# Fitting a Minibinder to a Bacterial Lipase

This site on a gammaproteobacterial lipase posed a problem of mixed chemistry. Leucine, isoleucine, methionine and phenylalanine side chains lay alongside loops rich in lysine, arginine and threonine. A binder had to cover the greasy surface without leaving the neighboring polar groups short of partners.

Target sequence: MRWLTSREKYFPGVYLLFFIISLFNLSSASYASFAQRDTVIAKPKMVVLIHGLMRTSTSMFFLKYYLKKQGYEVYSYNYPSAKRTLDEHSLQLNHFLHQLIAQHPTQPLYLVTHSMGGIIARKALANLPEKQMKYIGGLIMLAPPNQGSSLAQFTLSIIPGLPYFIKPLPELSTQNKNYLHQLPVPKIKIGIIAGRYDAKVPPHSAYLEGQQPPVVVNSTHTFIMNNAEVKRLITRFIEKGTF

Starting binder, 65 residues: MTPKQIEALLRFTLGEDEPEPRRLIEKIMTKGVDPAKVWKVLEAQFENDIDPEVLIDRLDALVNS

This is the structural model for those sequences.
């Protein structure tokens, strides 16, 4: 794994050394009776993971694995990031969310986004019917280019024909500030996390008017979703409504 | 595409806030890898969204060919 050095940092002793050996066994019948009384099955909270430009759902794999272990029902949303505009991607995500909510009408849904995925989610949520919006527990944006990307602007300035191959590029540039500023902010709980060492979307570019400042973590842009503090902040936001 | 255009596209696509992508971009530019060959690899990424590890391996192969 050449890109994911944090993957190499497995904690020793994660294997439950203390609880595999239960010496206080009630009889099987007594234990089953108490366990059945205590097994009130609450439907899990749902989390949709939305990758960024020129990524796939595999970029969210370790975060997905972590959240599933925390007991969440996790969906990785995959989309052809470079082939459609932000508007087109937002319509497709809106449709997906509409169907997912209709199939799971009692489960709160959280969105966790990376980079461009946050912009897509903002617009998709703004177009969700109010009745369905009540099932959206929150939006957690990782390194979102809410103020645009200077790198996108520079790249577009020296390759003007590039949008033919990377359709959302103009919408992400700082030249198109009106698009991003006109984009609605959903009336839900929103958390923003930014990477201190992010060269694509510095923390000031993640700022969104009307929201708390981004929580800044010691991370780069590419692997922010794998950062240990980010994983804990996501769980805390889902359970408590804040970081 | 010019070398300057390819460098900008590589920085946009791979990012440079990690050491490995940064070193690869520098190696591509220093060795003067043909921009047309680099473009061909990147064009496939725009068409099909490729795992970053696979993209890095393909670009590294161009440098070492």
């Amino acid at each position: 794994m050449r890109w994911l050095t944090s993957r190499e940092k497995y904690f020793p002793g994660v294997y439950l050394l203390f609880f595999i050996i239960s010496l206080f066994n009630l009889s099987s019948a007594s234990y089953a009776s108490f366990a059945q009384r205590d097994t009130v099955i609450a439907k899990p909270k749902m989390v949709v993971l939305i990758h960024g430009l020129m990524r796939t759902s595999t970029s969210m794999f370790f975060l997905k694995y972590y959240l599933k272990k925390q007991g969440y029902e996790v969906y990785s949303y995959n989309y052809p990031s470079a082939k459609r505009t932000l508007d087109e991607h937002s319509l497709q995500l809106n449709h997906f969310l509409h169907q997912l909510i209709a199939q799971h009408p009692t489960q709160p849904l959280y969105l966790v986004t990376h980079s461009m995925g946050g912009i897509i989610a903002r617009k998709a949520l703004a177009n969700l019917p109010e009745k369905q919006m009540k099932y959206i527990g929150g939006l957690i944006m990782l390194a979102p280019p809410n103020q645009g990307s200077s790198l996108a602007q520079f790249t577009l300035s020296i390759i003007p024909g590039l949008p033919y191959f990377i359709k959302p590029l103009p919408e992400l540039s700082t030249q198109n500030k009106n698009y991003l500023h006109q984009l609605p902010v959903p009336k839900i709980k929103i958390g923003i996390i930014a990477g201190r060492y992010d060269a694509k979307v510095p923390p000031h570019s993640a700022y969104l008017e009307g929201q708390q400042p981004p929580v800044v973590v010691n991370s780069t842009h590419t692997f922010i979703m794998n950062n240990a503090e980010v994983k804990r902040l996501i769980t805390r936001f889902i359970e408590k409504g804040t970081f | 595409m010019t070398p300057k255009q390819i460098e900008a596209l590589l920085r946009f696509t791979l990012g440079e806030d990690e050491p490995e992508p940064r070193r690869l971009i520098e190696k591509i530019m220093t060795k003067g890898v043909d921009p047309a060959k680099v473009w061909k690899v990147l064009e496939a990424q725009f068409e099909n969204d490729i795992d970053p590890e696979v993209l890095i391996d393909r670009l590294d192969a161009l440098v070492n060919s």

All structures and binding effects described here were computed from models, and none was measured. Each mutant was compared with the parent, meaning the best design up to that point.

## The central pocket and its neighboring loops

The first mutation was P52L, in the binder's fourth helix, where proline rested against the target's R55. Carrying P52L, the binder was predicted to bind better than the parent, and it became the new parent. Leucine only grazed the target's R55 and T222. Elsewhere, binder E18 gained contact with target T222, while binder P21 left target W3. Such light contacts did not readily explain the gain, which may have come from a small adjustment of the pose.

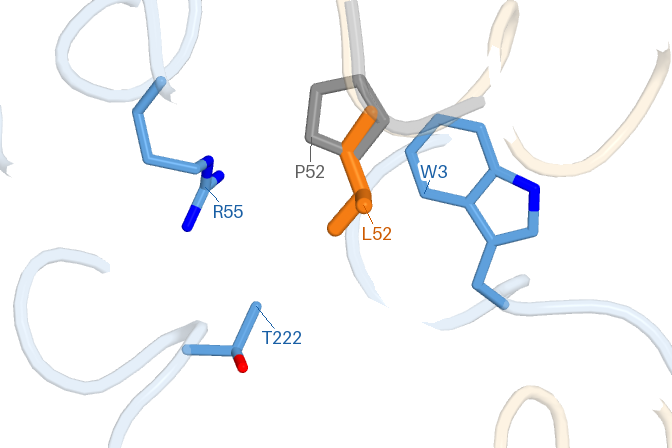
P52L beside the target's W3, R55 and T222, with the old side chain in gray, the new one in orange and target residues in blue. Only one of the repeated predictions is pictured each time, with dashes for its possible hydrogen bonds; only those that persist from model to model count as bonds in the text.

F12I altered the first helix, where phenylalanine nestled among the target's L53, M54, L151, A152, T155 and L169 and made a backbone hydrogen bond to its K200. Predicted engagement of the target waned. Isoleucine kept that bond and still touched L151, A152 and L169, but lost L53, M54 and T155. Though hydrophobic, the shorter, branched side chain probably could not fill the space that the ring had occupied.

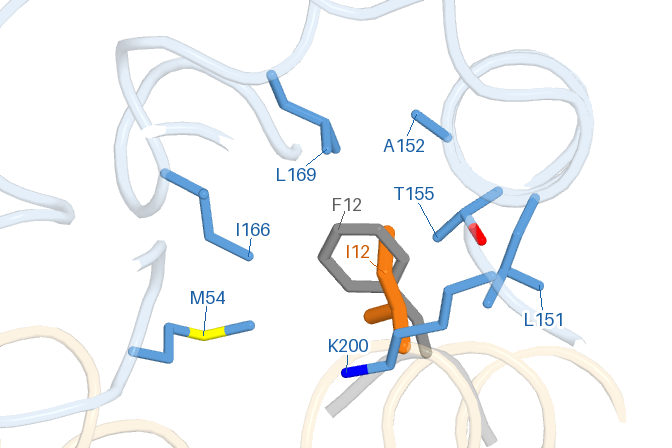
F12I among the target's M54, L151, A152, T155, I166, L169 and K200.

D49L replaced a loop aspartate that lay against the target's P80 and hydrogen-bonded to the backbone of its S81. The variant was expected to bind about as well as the parent, which was retained. Leucine found no lasting partner. Binder Q45, N48 and D51 gained packing contacts while T13, E18 and E43 lost some, so the changes may have offset one another.

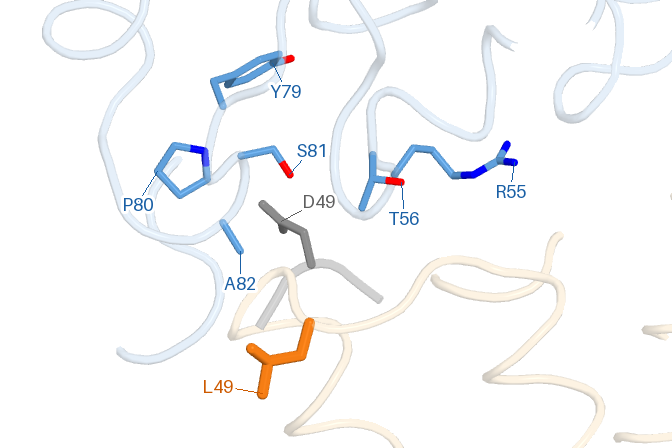
D49L near the target's R55, T56 and the stretch from Y79 to A82.

F12S changed the phenylalanine that sat between the target's L53, L151, L169 and their neighbors. With this mutation, the binder was predicted to bind far worse, and it could not be placed reliably on the target. Small, polar serine presumably left the pocket largely empty, a harsher version of the deficit seen with isoleucine.

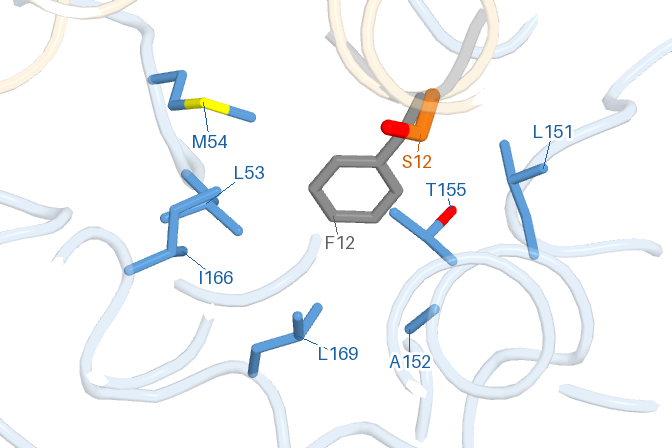
The F12S variant laid onto the parent's pose, among the target's L53, M54, L151, A152, T155, I166 and L169.

## Around the rim

A8M/L9M/E18D/I50Q spanned the first helix and two loops. Binder A8 had brushed the target's F154, T155 and I158, and L9 had leaned on its L162. Binder E18 had hydrogen-bonded to target T220 and packed against T220, T222 and F223, while I50 had skimmed target T56. Modelled engagement fell sharply, and no trustworthy pose emerged. Methionine may have crowded the space available to alanine, but the loss could not be assigned to any single mutation.

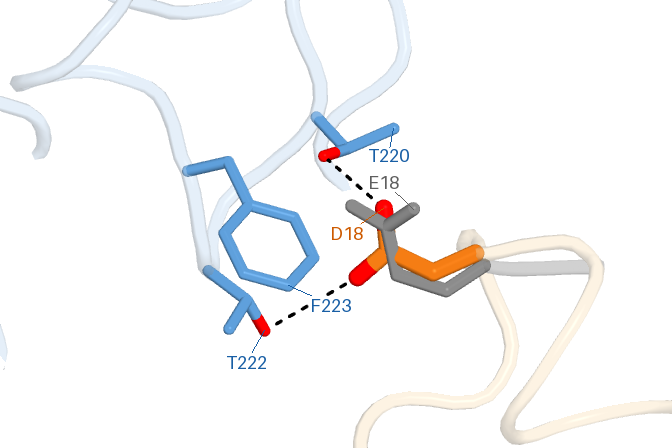
The E18D mutation of this mutant, with the target's T220, T222 and F223.

R23K exchanged a second-helix arginine that had no persistent contact with the target. Predicted binding was about equal to the parent's, and the mutation was set aside. Lysine made no steady contact either, and keeping the charge at an unengaged position probably gave the target little to distinguish.

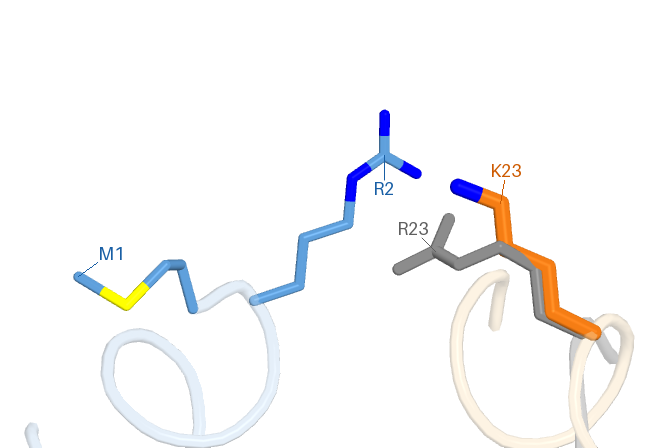
R23K with the target's M1 and R2.

L52E replaced the leucine that lightly touched the target's R55 and T222. Carrying L52E, the binder was computed to bind worse than the parent. Glutamate formed a salt bridge with R55, but binder E18 lost its packing on target T222. An exposed ion pair competes with water, and this one may not have repaid the cost of desolvating its charges.

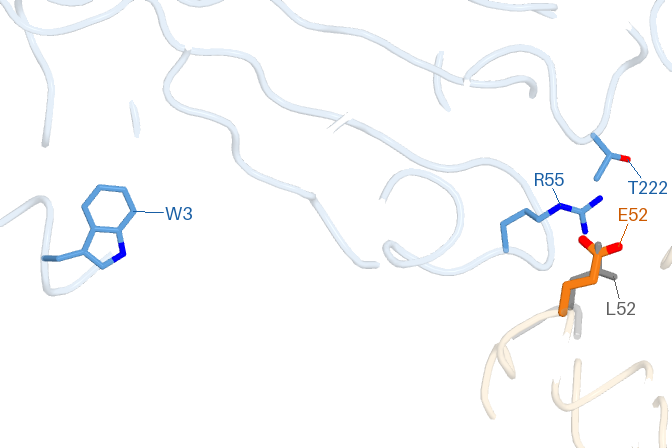
L52E beside the target's W3, R55 and T222.

Q5E/Q45M/D49E/D51G changed a set of hydrogen-bonding residues. Binder Q5 had bonded to the backbone of target I158 and packed on I158 and I159. Binder Q45 and D49 had bonded to the backbones of target M54 and S81, respectively, with D49 also touching P80, and binder D51 had bonded to target T56 and T58. Engagement was predicted to weaken. All those hydrogen bonds disappeared: E5 and M45 merely packed on the target's I159 and M54, while E49 and G51 made no stable contact. The combined loss was a plausible cause, although D49L had shown that the bond to S81 could be spared.

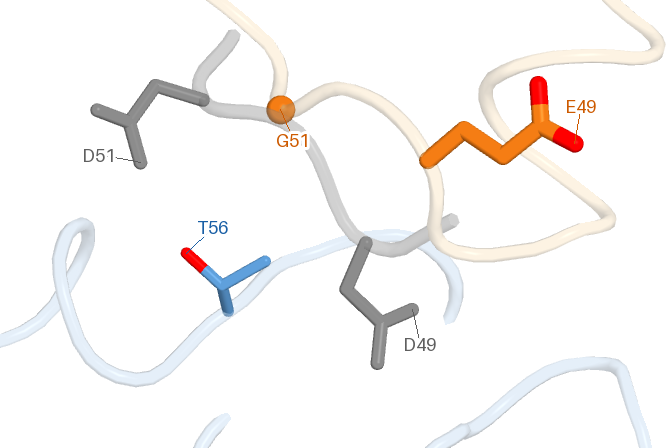
D49E and D51G near the target's T56, with the old binder laid onto the new pose.

A8E/F12L/E20T/I50P altered the binder's pocket-filling phenylalanine, the alanine beside target F154, T155 and I158, the glutamate on target W3 and the isoleucine near target T56. This variant was expected to bind far worse and yielded no dependable pose. Losing the ring was a reasonable suspect, given the single mutants at position 12. However, a charge beside hydrophobic residues or a proline in the loop could also have contributed.

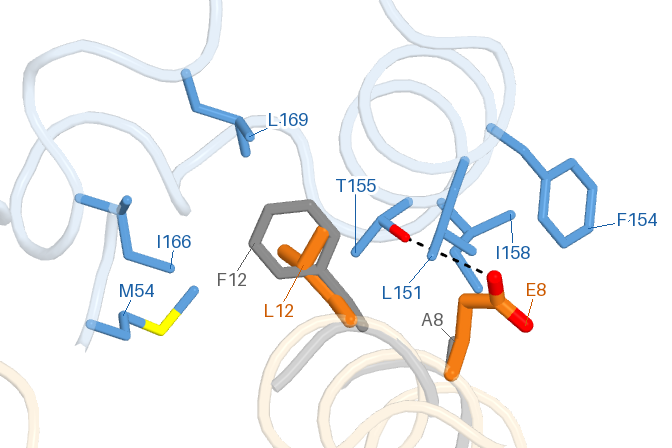
F12L and A8E among the target's M54, L151, F154, T155, I158, I166 and L169.

## The outer helices and the N-terminus

P21E replaced a second-helix proline that had no regular target contact in the parent. With glutamate there, the binder was predicted to bind better, and this mutant became the parent. E21 itself only grazed the target's F223, but binder T13 gained a backbone hydrogen bond to target R55, and binder L52 settled against the same arginine. The benefit may have been indirect, or the negative charge may have suited a site rich in basic residues.

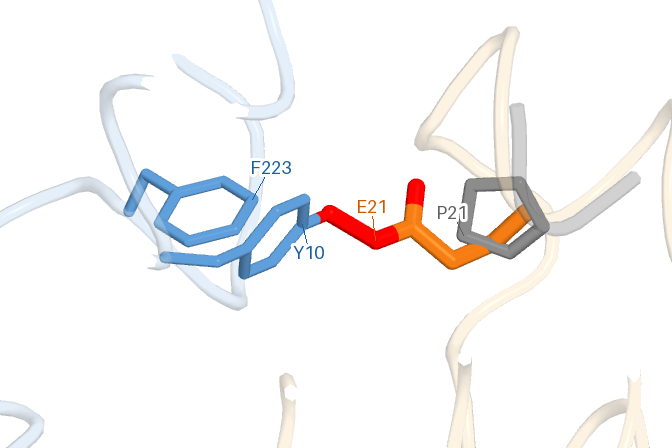
P21E near the target's Y10 and F223.

M1L changed the binder's first residue, which lay against the target's I159. Computed engagement declined. Leucine made only glancing contact with I159, suggesting that methionine's longer, more flexible chain reached it more easily.

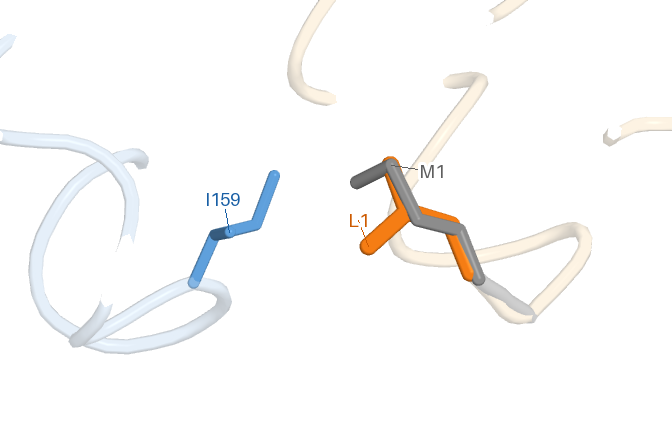
M1L beside the target's I159.

D60E lengthened a fourth-helix aspartate that had no consistent partner on the target. The variant was predicted to bind about equally well, so the parent stayed. Glutamate found no steady partner either, which probably explained the lack of effect.

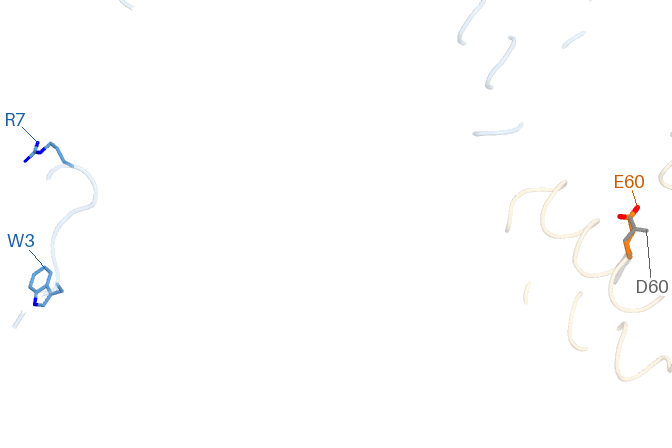
D60E near the target's W3 and R7.

K4E reversed the charge of a first-helix lysine that just reached the target's I158. Carrying K4E, the binder was expected to bind like the parent, and the mutation was not kept. Glutamate brushed I158 in much the same way, suggesting that charge mattered little at this edge.

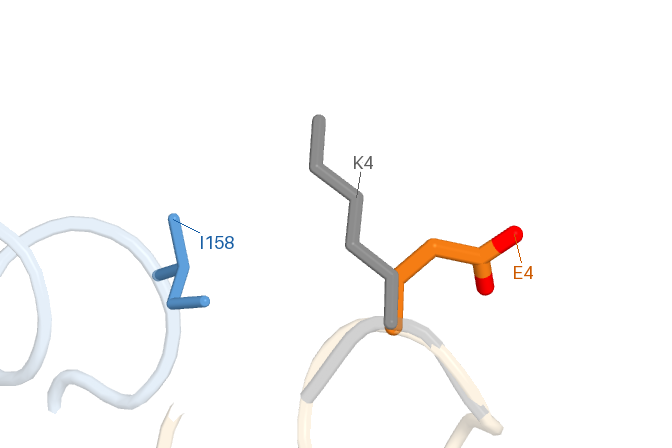
K4E beside the target's I158.

E21K reversed the charge of the glutamate that skimmed the target's F223. Predicted engagement waned, even though lysine made a hydrogen bond to target T222. Glutamate had thus outperformed both proline and lysine, consistent with a preference for negative charge here, although no direct ion pair supported that inference.

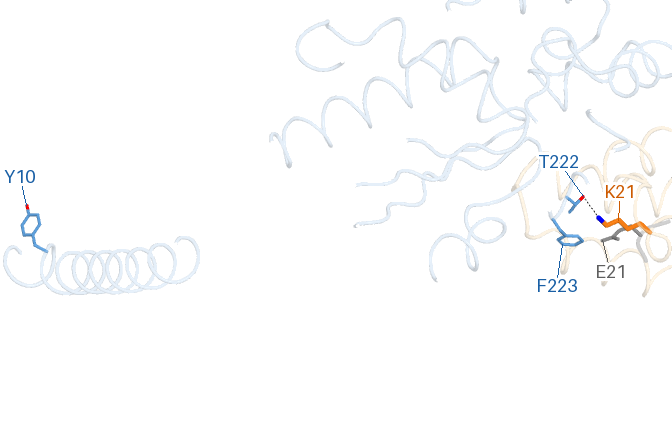
E21K among the target's Y10, T222 and F223.

## The third helix and the polar flank

E18D/E43R/F46I/D60E touched both kinds of surface. Binder E18 had engaged the target's T220, T222 and F223, E43 had packed on its F165, and F46 had covered its M54, F165 and I166. Binder D60 had lacked a partner. The variant was predicted to bind better and replaced the parent.

R43 and I46 preserved their predecessors' packing partners. D18 stayed on target F223 and traded the hydrogen bond to T220 for a salt bridge with target K9, while E60 paired with target R7. Binder E20 also paired with target K9, E21 packed on target Y10, and L14 gained a backbone hydrogen bond to target K200. In exchange, binder F12 left target M54, and binder E47 lost its salt bridge to target K83. Better pairing with the target's basic N-terminal region may have helped, but no mutation could be credited alone. D60E had been neutral by itself, and E18D had appeared in a mutant that scored far worse.

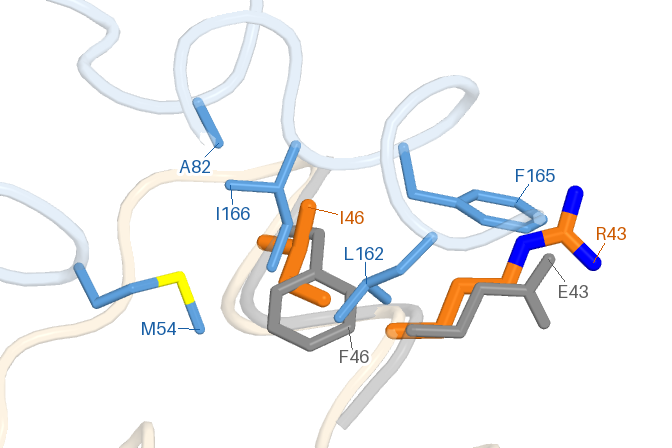
F46I and E43R among the target's M54, A82, L162, F165 and I166.

This mutant was the best design overall, carrying E18D/P21E/E43R/F46I/P52L/D60E. It had a confidently modelled interface and was predicted to bind far better than the starting binder.

Final binder: MTPKQIEALLRFTLGEDDPEERRLIEKIMTKGVDPAKVWKVLRAQIENDIDLEVLIDRLEALVNS

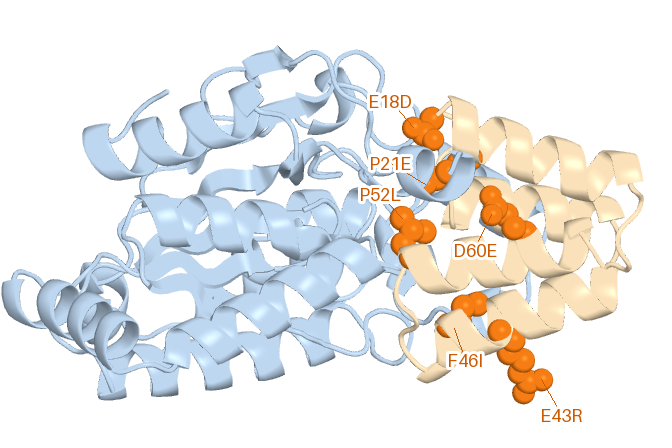
The final complex, with the target in pale blue, the binder in pale orange and side chains that differ from the start as orange spheres.

## What this target wants from a binder

The predictions most clearly favored a large aromatic side chain at binder position 12, filling the pocket lined by the target's L53, L151, A152, T155 and L169. They preferred methionine to leucine at position 1, against target I159, and leucine to proline or glutamate at position 52, beside target R55. In the final model, binder L9 covered target L162, and W39, R43 and I46 covered target F165, although these contacts were never tested singly.

On the polar flank, the predictions favored glutamate at binder position 21 and a design whose acidic residues at 18, 20, 57 and 60 met the target's K9 and R7. The hydrogen bonds of binder Q5, Q45 and D51 appeared worth keeping, on evidence from a combined mutant only. Positions 4, 23 and 49 tolerated the single mutations tried. The predictions argued against shrinking F12, placing lysine at position 21, or assuming that a new salt bridge or hydrogen bond would by itself improve binding.